# Reading a nanobody interface through its substitutions

The target is an FeS cluster biogenesis domain-containing protein from Bacillaceae.

Target sequence: MEIVFTDAALERLQNRMQGKKGFLKLKHDTEGCGCVVSGVAALWLVDKPEDNDTRILTNGPDLYLDYNTEVFFDEKMTIDARAGNHFSLKSPSEILNPAMKYYDKTEQNTGS

Starting nanobody, numbered sequentially along the chain: EVQLLESGGGEVQPGGSLRLSCAASGFTFSRSRMSWYRQAPGKQREWVSTIYDDGSADEAESVKGRFTISRDNAKNTLYLQMSSLRAEDTAVYYCAKWGDYDDDDYYPFEIYWGQGTLVTVKP

Modelled complex:
């Protein structure tokens, strides 16, 4: 599995992650959608990778993916920056999420 | 209620051109992200192209350079200009609207589908 960030996506991620400790995870998220059949792709900043996470090499930050969700993604994907503080996730044959969000799930961000 | 109505399908010779339209209502068209999909007989639905609210677009590699997605926000209409058509482009083409989305909403998109319009490329 190979993931390429565009220059615009790298710049936005660098700005979002500046000064923060964490690991970037490509998530197949079923909790936010209420869907029983499918989830949606999202980017999560987390405190640490989980035991089932596989490290994916990119042209930018290391990206982690739960091995059990690998079936929902393609072998080659591109992440680009979009309007409204979103990203897009696509492959040569599929648009997986045209409005992918970034979430900071670290302890640094979960206080209230 | 979201309504999507495709038109412009028909029979065409290889190398020919066709323009599909999708009339949209029931949502703020200019802020929507829209896609074309297609489904050939006996196959799964296949992504063709996506247009974003700023007018930028992505396209599947299989149609790159041959199909152009566009939008007319004044007419609430999505278009697919198809050229250099091939037999493998024969399919029912569907207009799709991604669900509403804002910065505060964690909930992921739903997809709303039109009824489809048939494109047949003769051998």
């Amino acid at each position: 599995m190979e993931i390429v960030f565009t220059d615009a996506a790298l710049e936005r991620l660098q700005n979002r992650m500046q000064g923060k400790k964490g690991f970037l995870k490509l998530k197949h998220d079923t909790e936010g959608c209420g869907c029983v059949v499918s989830g949606v792709a999202a980017l999560w900043l987390v405190d640490k990778p989980e035991d089932n996470d596989t490290r994916i090499l990119t042209n930018g930050p290391d990206l982690y993916l739960d091995y059990n969700t690998e079936v929902f993604f393609d072998e080659k994907m591109t992440i680009d920056a979009r309007a409204g503080n979103h990203f897009s996730l696509k492959s040569p044959s599929e648009i997986l999420n045209p409005a992918m969000k970034y979430y900071d799930k670290t302890e640094q961000n979960t206080g209230s | 209620e979201v309504q999507l109505l495709e038109s412009g399908g028909g029979e065409v010779q290889p190398g020919g051109s066709l323009r599909l339209s999708c009339a949209a209502s029931g949502f703020t068209f200019s802020r929507s992200r829209m896609s074309w999909y297609r489904q050939a007989p006996g196959k799964q639905r296949e992504w063709v192209s996506t247009i974003y609210d700023d007018g930028s677009a992505d396209e599947a590699e299989s149609v790159k350079g041959r199909f152009t997605i566009s939008r007319d926000n004044a007419k609430n209409t999505l278009y697919l200009q198809m050229s250099s058509l091939r037999a493998e482009d024969t399919a029912v083409y569907y207009c799709a609207k991604w669900g509403d989305y804002d910065d505060d909403d964690y909930y992921p998109f739903e997809i709303y589908w039109g009824q489809g319009t048939l494109v047949t490329v003769k051998p």

Every structure and binding effect here is a computed prediction, not a measurement.

## 1. D58→E

Can you order D58→E without worrying about losing binding? No, predicted binding drops sharply. In the starting design, our first template, CDR2 residue D58 forms salt bridges with the target's R82 and K90. Glutamate keeps the charge and adds one methylene, yet the candidate cannot be placed reliably on the target. Charge alone is apparently not enough.

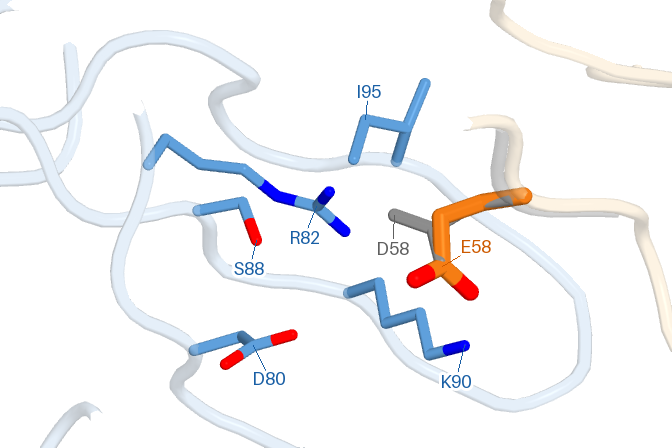
D58→E overlaid on the template's pose, with the old side chain gray, the new one orange, and target residues including R82 and K90 blue. Throughout, dashed lines are the polar contacts of just the one model drawn; the text follows the consensus of the predictions, so the two can differ.

## 2. Y106→F and F109→M

What is the verdict on Y106→F with F109→M? Favourable: predicted binding rises, and this becomes the template. In CDR3, position 106 gives up its hydroxyl and its contact with target Y103, while flexible M109 leans on target P98 instead of A99. Binder R33 also loses two hydrogen bonds to the target's backbone. These contacts don't explain the gain, and neither substitution can take sole credit.

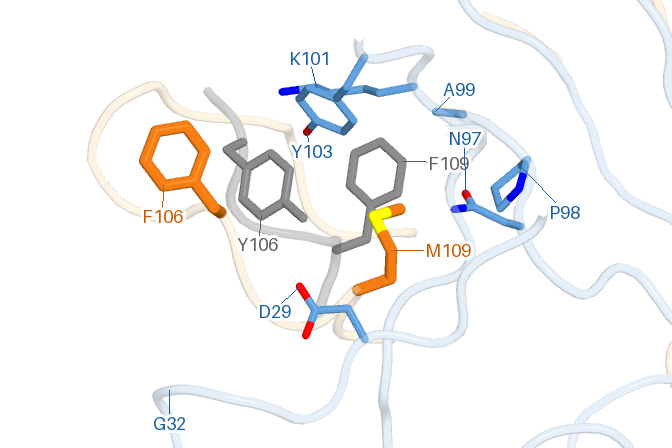
Y106→F and F109→M near target P98, A99 and Y103.

## 3. D58→E on the new template

With CDR3 altered, is a D58→E candidate expected to bind worse? Yes, far worse. The salt bridges to target R82 and K90 again give way to an uncertain binding mode, suggesting that the longer acid fits poorly with either version of CDR3.

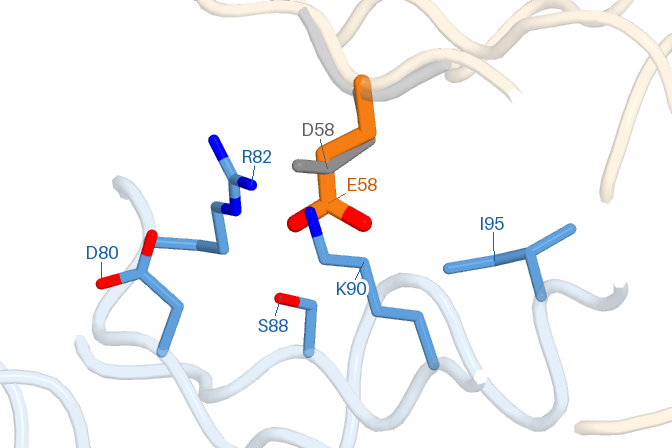
D58→E overlaid on the template's pose, beside target R82 and K90.

## 4. Y52→L and D58→Q

Should Y52→L with D58→Q bind more tightly or more loosely than the template? Much more loosely, the prediction says. In CDR2, Y52 rests against target R82, S88 and P98. Leucine removes that aromatic ring, while glutamine removes the charge that pairs with target R82 and K90. No convincing complex emerges, and either loss could be responsible.

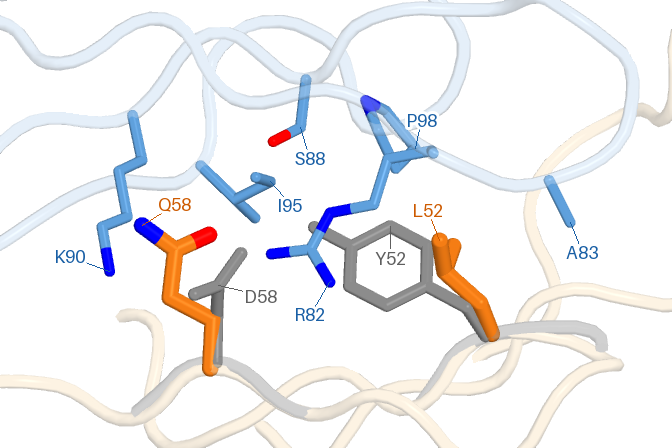
Y52→L and D58→Q overlaid on the template's pose, near target R82, S88, K90 and P98.

## 5. D58→Y and M109→S

Do D58→Y and M109→S make a weaker binder? Yes, it is predicted to be far weaker, with no dependable placement. Tyrosine puts a bulky, neutral ring where a small acid meets two positive target residues, and serine shortens the side chain touching target P98. The results for D58→E make position 58 a suspect, but this pair cannot separate the effects.

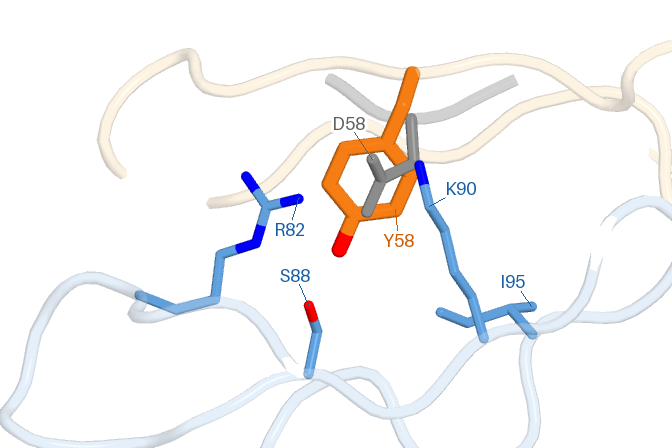
D58→Y overlaid on the template's pose, beside target R82, K90 and I95.

## 6. M109→D

Should M109→D count as a downgrade? No, it is a predicted upgrade and becomes the template. Aspartate gives up methionine's contact with target P98 and finds no lasting partner. Elsewhere in CDR3, however, D103 gains a backbone hydrogen bond with target K101, and P108 settles against target V40. The benefit may come from how the loop arranges itself.

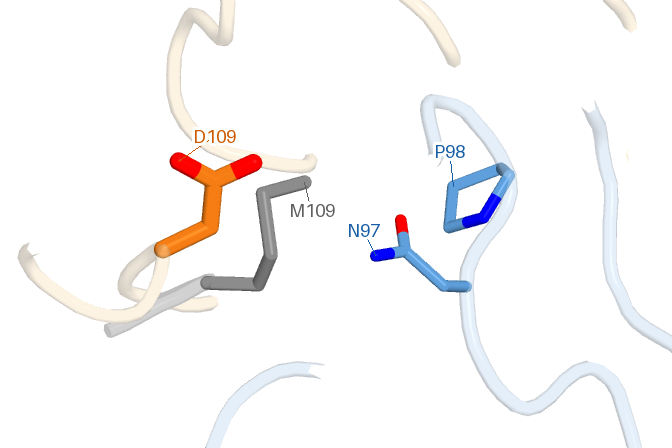
M109→D beside target N97 and P98.

## 7. D103→I

Can you order D103→I without sacrificing binding? Yes, predicted binding holds about steady, and the template keeps D103. Isoleucine loses the backbone hydrogen bond with target K101 and makes no consistent contact in return. Neither that bond nor the charge at this CDR3 position seems essential.

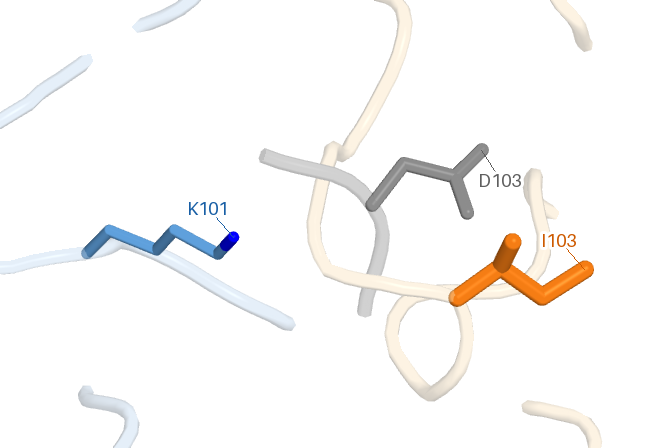
D103→I beside target K101.

## 8. P108→N

What verdict does P108→N earn? Neutral: computed binding is essentially flat, so P108 stays. Replacing rigid proline with polar asparagine removes this position's contact with target V40, but binder D109 takes it up. That handover may explain why so little changes.

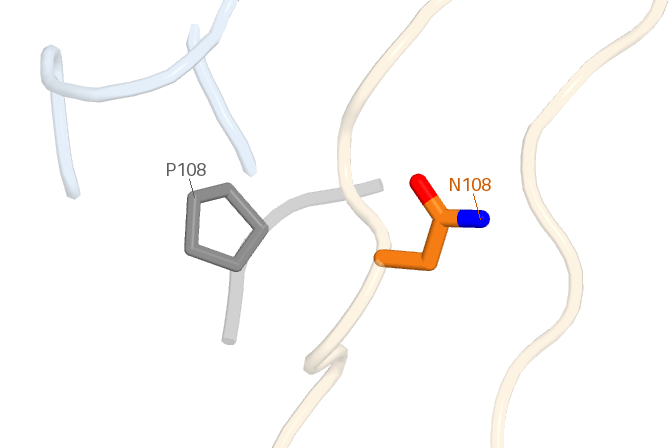
P108→N, with the template overlaid on the candidate's pose and no target residue near enough to draw.

## 9. Y52→F and P108→N

Is a candidate with Y52→F and P108→N expected to bind worse? Yes, much worse, and its position on the target becomes uncertain. Since P108→N alone is tolerated, suspicion falls on Y52→F or the combination. Phenylalanine keeps the ring that meets target R82, S88 and P98, lacking only the hydroxyl. That group may matter, although no modelled hydrogen bond to the target explains why.

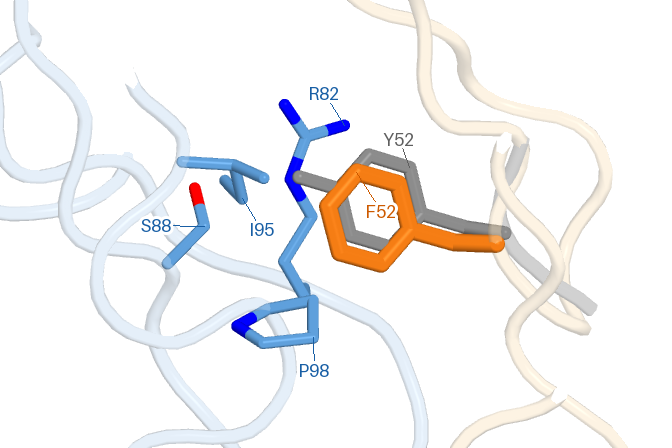
Y52→F overlaid on the template's pose, near target R82, S88 and P98.

## 10. R33→S

Does R33→S tighten or loosen predicted binding? It loosens it. In CDR1, R33 hydrogen-bonds to target H86 and lies against P98 and A99. Serine retains only the P98 contact, and the nanobody shifts on the target. It is probably too short to span this patch.

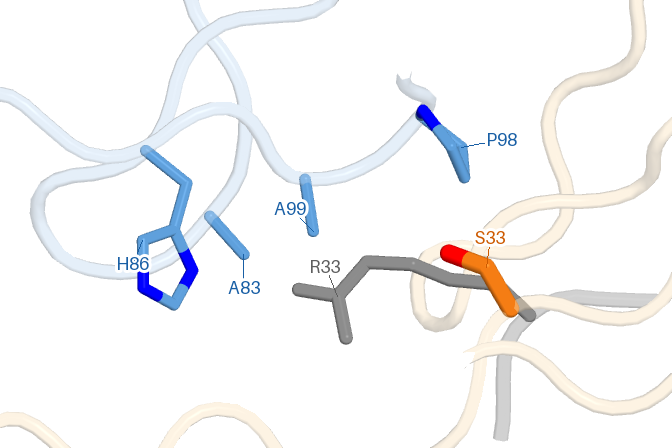
R33→S near target H86, P98 and A99.

## 11. D58→S

Does D58→S weaken the binder? Yes, predicted binding falls steeply, leaving no trustworthy pose. Serine is small and polar, but cannot form salt bridges with target R82 and K90. Taken with glutamate, it suggests that this site needs both negative charge and aspartate's short reach.

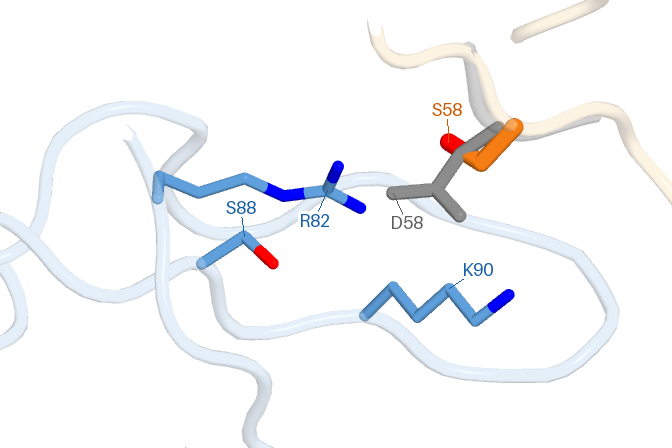
D58→S overlaid on the template's pose, beside target R82, S88 and K90.

## 12. S56→R and D109→I

Is S56→R with D109→I a step down from the template? Yes, a large predicted one, with no well-defined complex. CDR2 residue S56 hydrogen-bonds to target R82, so an arginine here could crowd and repel its partner. Binder D109 has no stable target contact, but a branched hydrophobic replacement might disturb CDR3. Either could contribute.

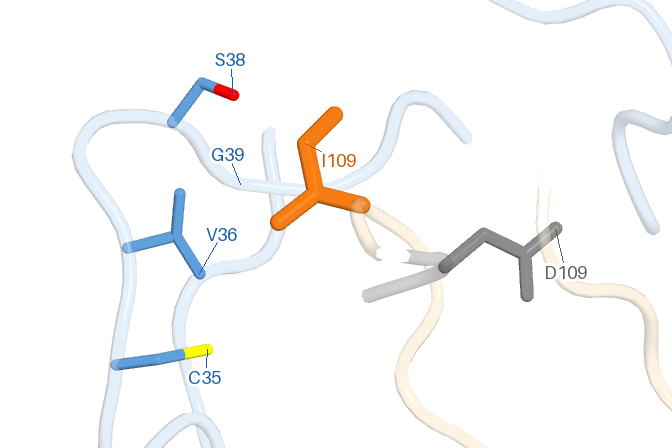
D109→I overlaid on the template's pose, near target C35, V36, S38 and G39.

## 13. Y52→H

Is Y52→H safe to order if you want to preserve binding? No, expect a large drop. Histidine offers a smaller, more polar ring to target R82, S88 and P98, and the candidate finds no reliable placement. Being aromatic is apparently insufficient here.

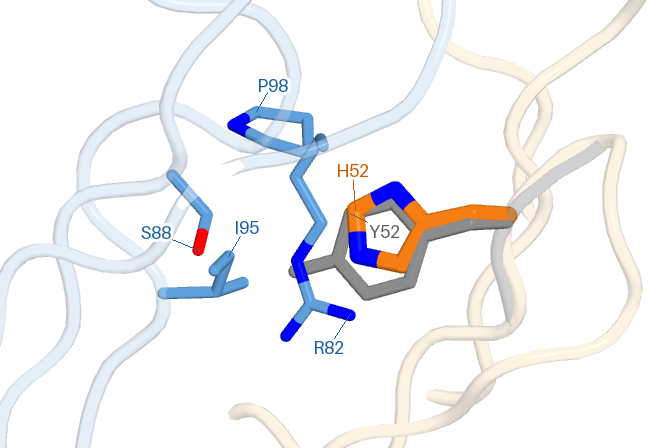
Y52→H overlaid on the template's pose, beside target R82, S88 and P98.

## 14. R33→Y

How should we judge R33→Y? Favourably: predicted binding improves, and this candidate becomes the template. Tyrosine preserves the hydrogen bond to target H86 and the contacts with P98 and A99, while adding packing against H86. In CDR3, F106 now touches target A99 and P108 touches target N97. A flat ring with a polar tip plausibly fits this patch better than flexible arginine does.

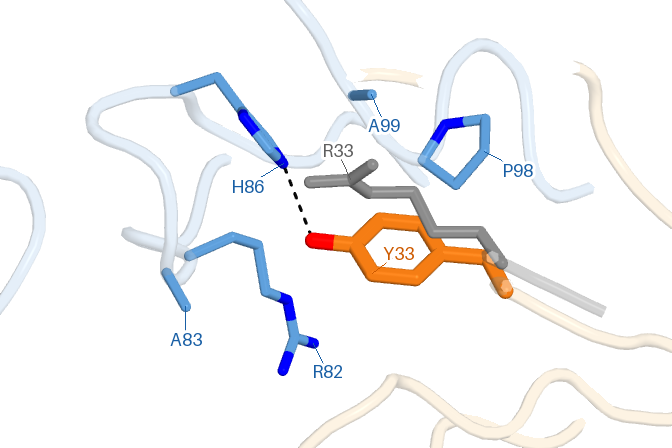
R33→Y among target H86, P98 and A99.

## 15. W98→F

Is the W98→F candidate predicted to bind worse? Yes, by a wide margin. In CDR3, W98 spans target I95 and P98, whereas the smaller phenylalanine reaches only P98. Binder Y33 also loses its hydrogen bond and packing with target H86, and binder F106 trades target A99 for V40. Tryptophan's broad double ring may both cover a hydrophobic patch and support the surrounding contacts.

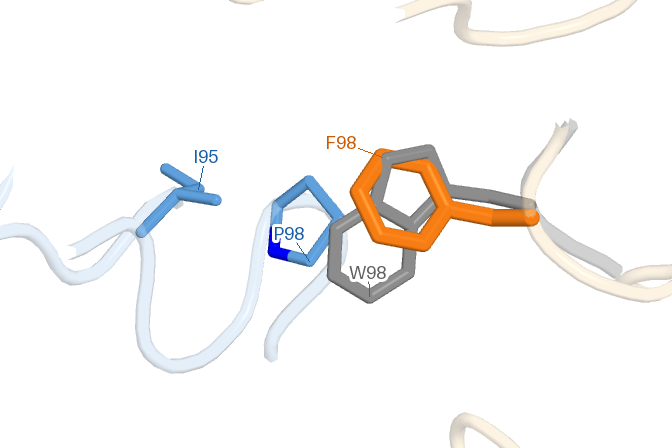
W98→F beside target I95 and P98.

## 16. Y52→A

Would Y52→A hold the target more tightly or more loosely? More loosely, according to the prediction. Alanine only grazes target R82 and no longer reaches S88 or P98. Binder S56 swaps its hydrogen bond to R82 for simple packing, and binder Y33 and Y101 lose packing against target H86.

Meanwhile, binder W47 and D54 gain contacts with target K90 and A83, respectively. This adjustment may explain why alanine costs less than histidine, though their templates differ.

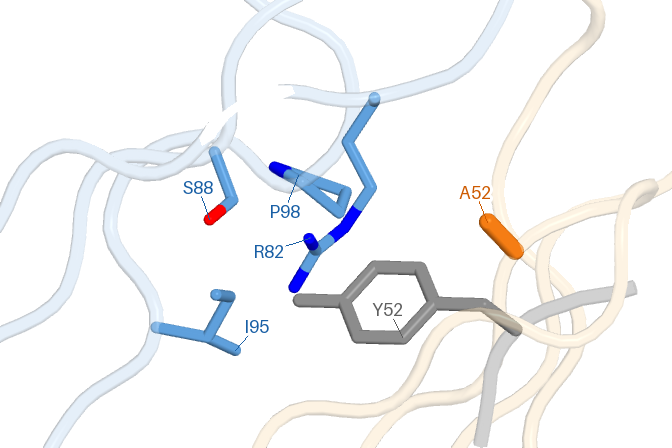
Y52→A near target R82, S88 and P98.

## 17. T50→L

Does T50→L make for a weaker binder? Yes, computed binding declines. In CDR2, T50 only brushes target I95, while leucine presses against both I95 and P98. However, binder Y33 loses its hold on target H86 and A99, including the hydrogen bond. The added bulk seems to displace more useful contacts than it creates.

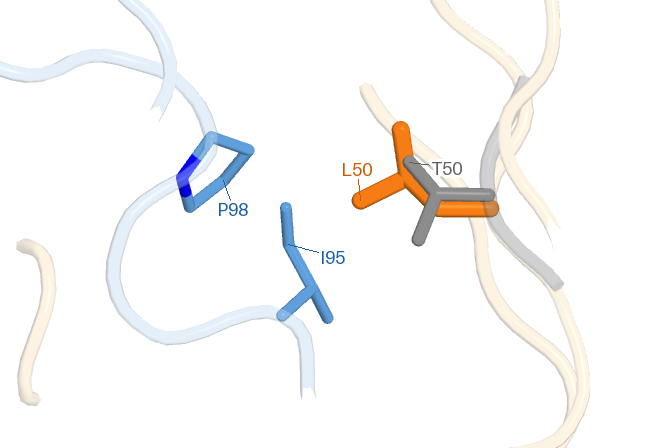
T50→L beside target I95 and P98.

## 18. Y52→Q and Y107→L

Should we consider Y52→Q with Y107→L a downgrade? Yes, a severe one in the prediction, with no clear binding mode. Glutamine removes the ring facing target R82, S88 and P98. Leucine replaces a CDR3 tyrosine that lies against target G32 and C33 and hydrogen-bonds to G32's backbone. Two separate patches change together, so the loss cannot be assigned to either.

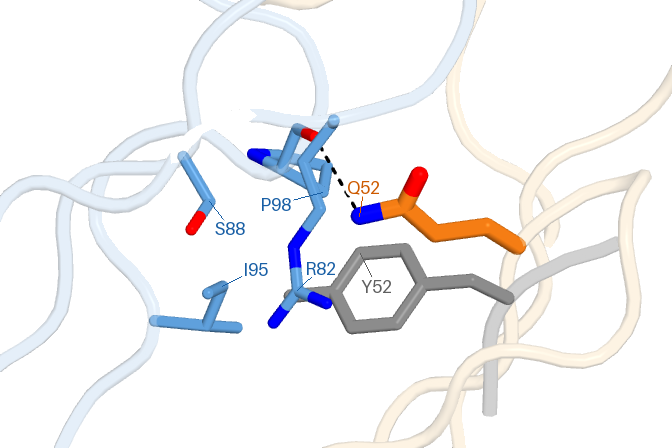
Y52→Q near target R82, S88, I95 and P98.

## What this target wants

The best design overall is candidate 14: EVQLLESGGGEVQPGGSLRLSCAASGFTFSRSYMSWYRQAPGKQREWVSTIYDDGSADEAESVKGRFTISRDNAKNTLYLQMSSLRAEDTAVYYCAKWGDYDDDDFYPDEIYWGQGTLVTVKP

It carries R33→Y, Y106→F and F109→D, the last by way of methionine. Its predicted binding is far better than the starting design's, and its modelled interface is moderately confident.

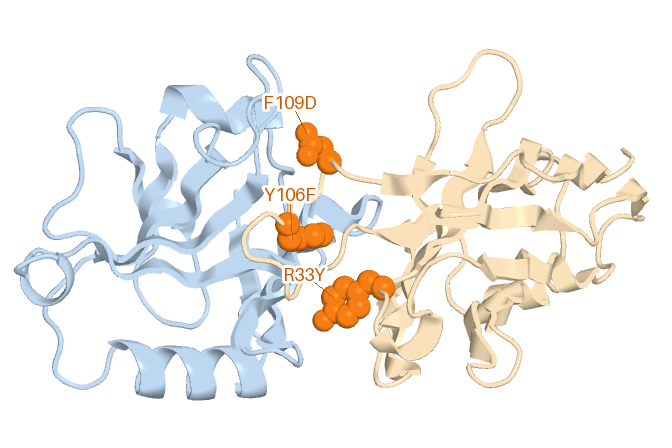
The final complex, with the target pale blue, the binder pale orange, and the substituted side chains Y33, F106 and D109 as orange spheres.

The predictions favour a precise fit between CDR2 and the target's strands. That means a short acid, D58, against target R82 and K90, and a tyrosine, Y52, over target R82, S88 and P98. Small, polar S56 adds a hydrogen bond to R82, though it is never tested alone.

Nearby, they favour large aromatics: binder W98 across target I95 and P98, and binder Y33 to combine packing with a hydrogen bond at target H86. Framework residues W47 and E61 meet the target's P92–I95 stretch, and CDR3 residues Y101 and Y107 extend the interface, but no candidate isolates their contributions.

Binder positions 103 and 108 each tolerate a very different side chain, and position 109 prefers aspartate to methionine despite making no lasting contact. The predictions argue against lengthening or neutralising D58, replacing Y52, shrinking the side chains at binder positions 33 and 98, or adding bulk at T50.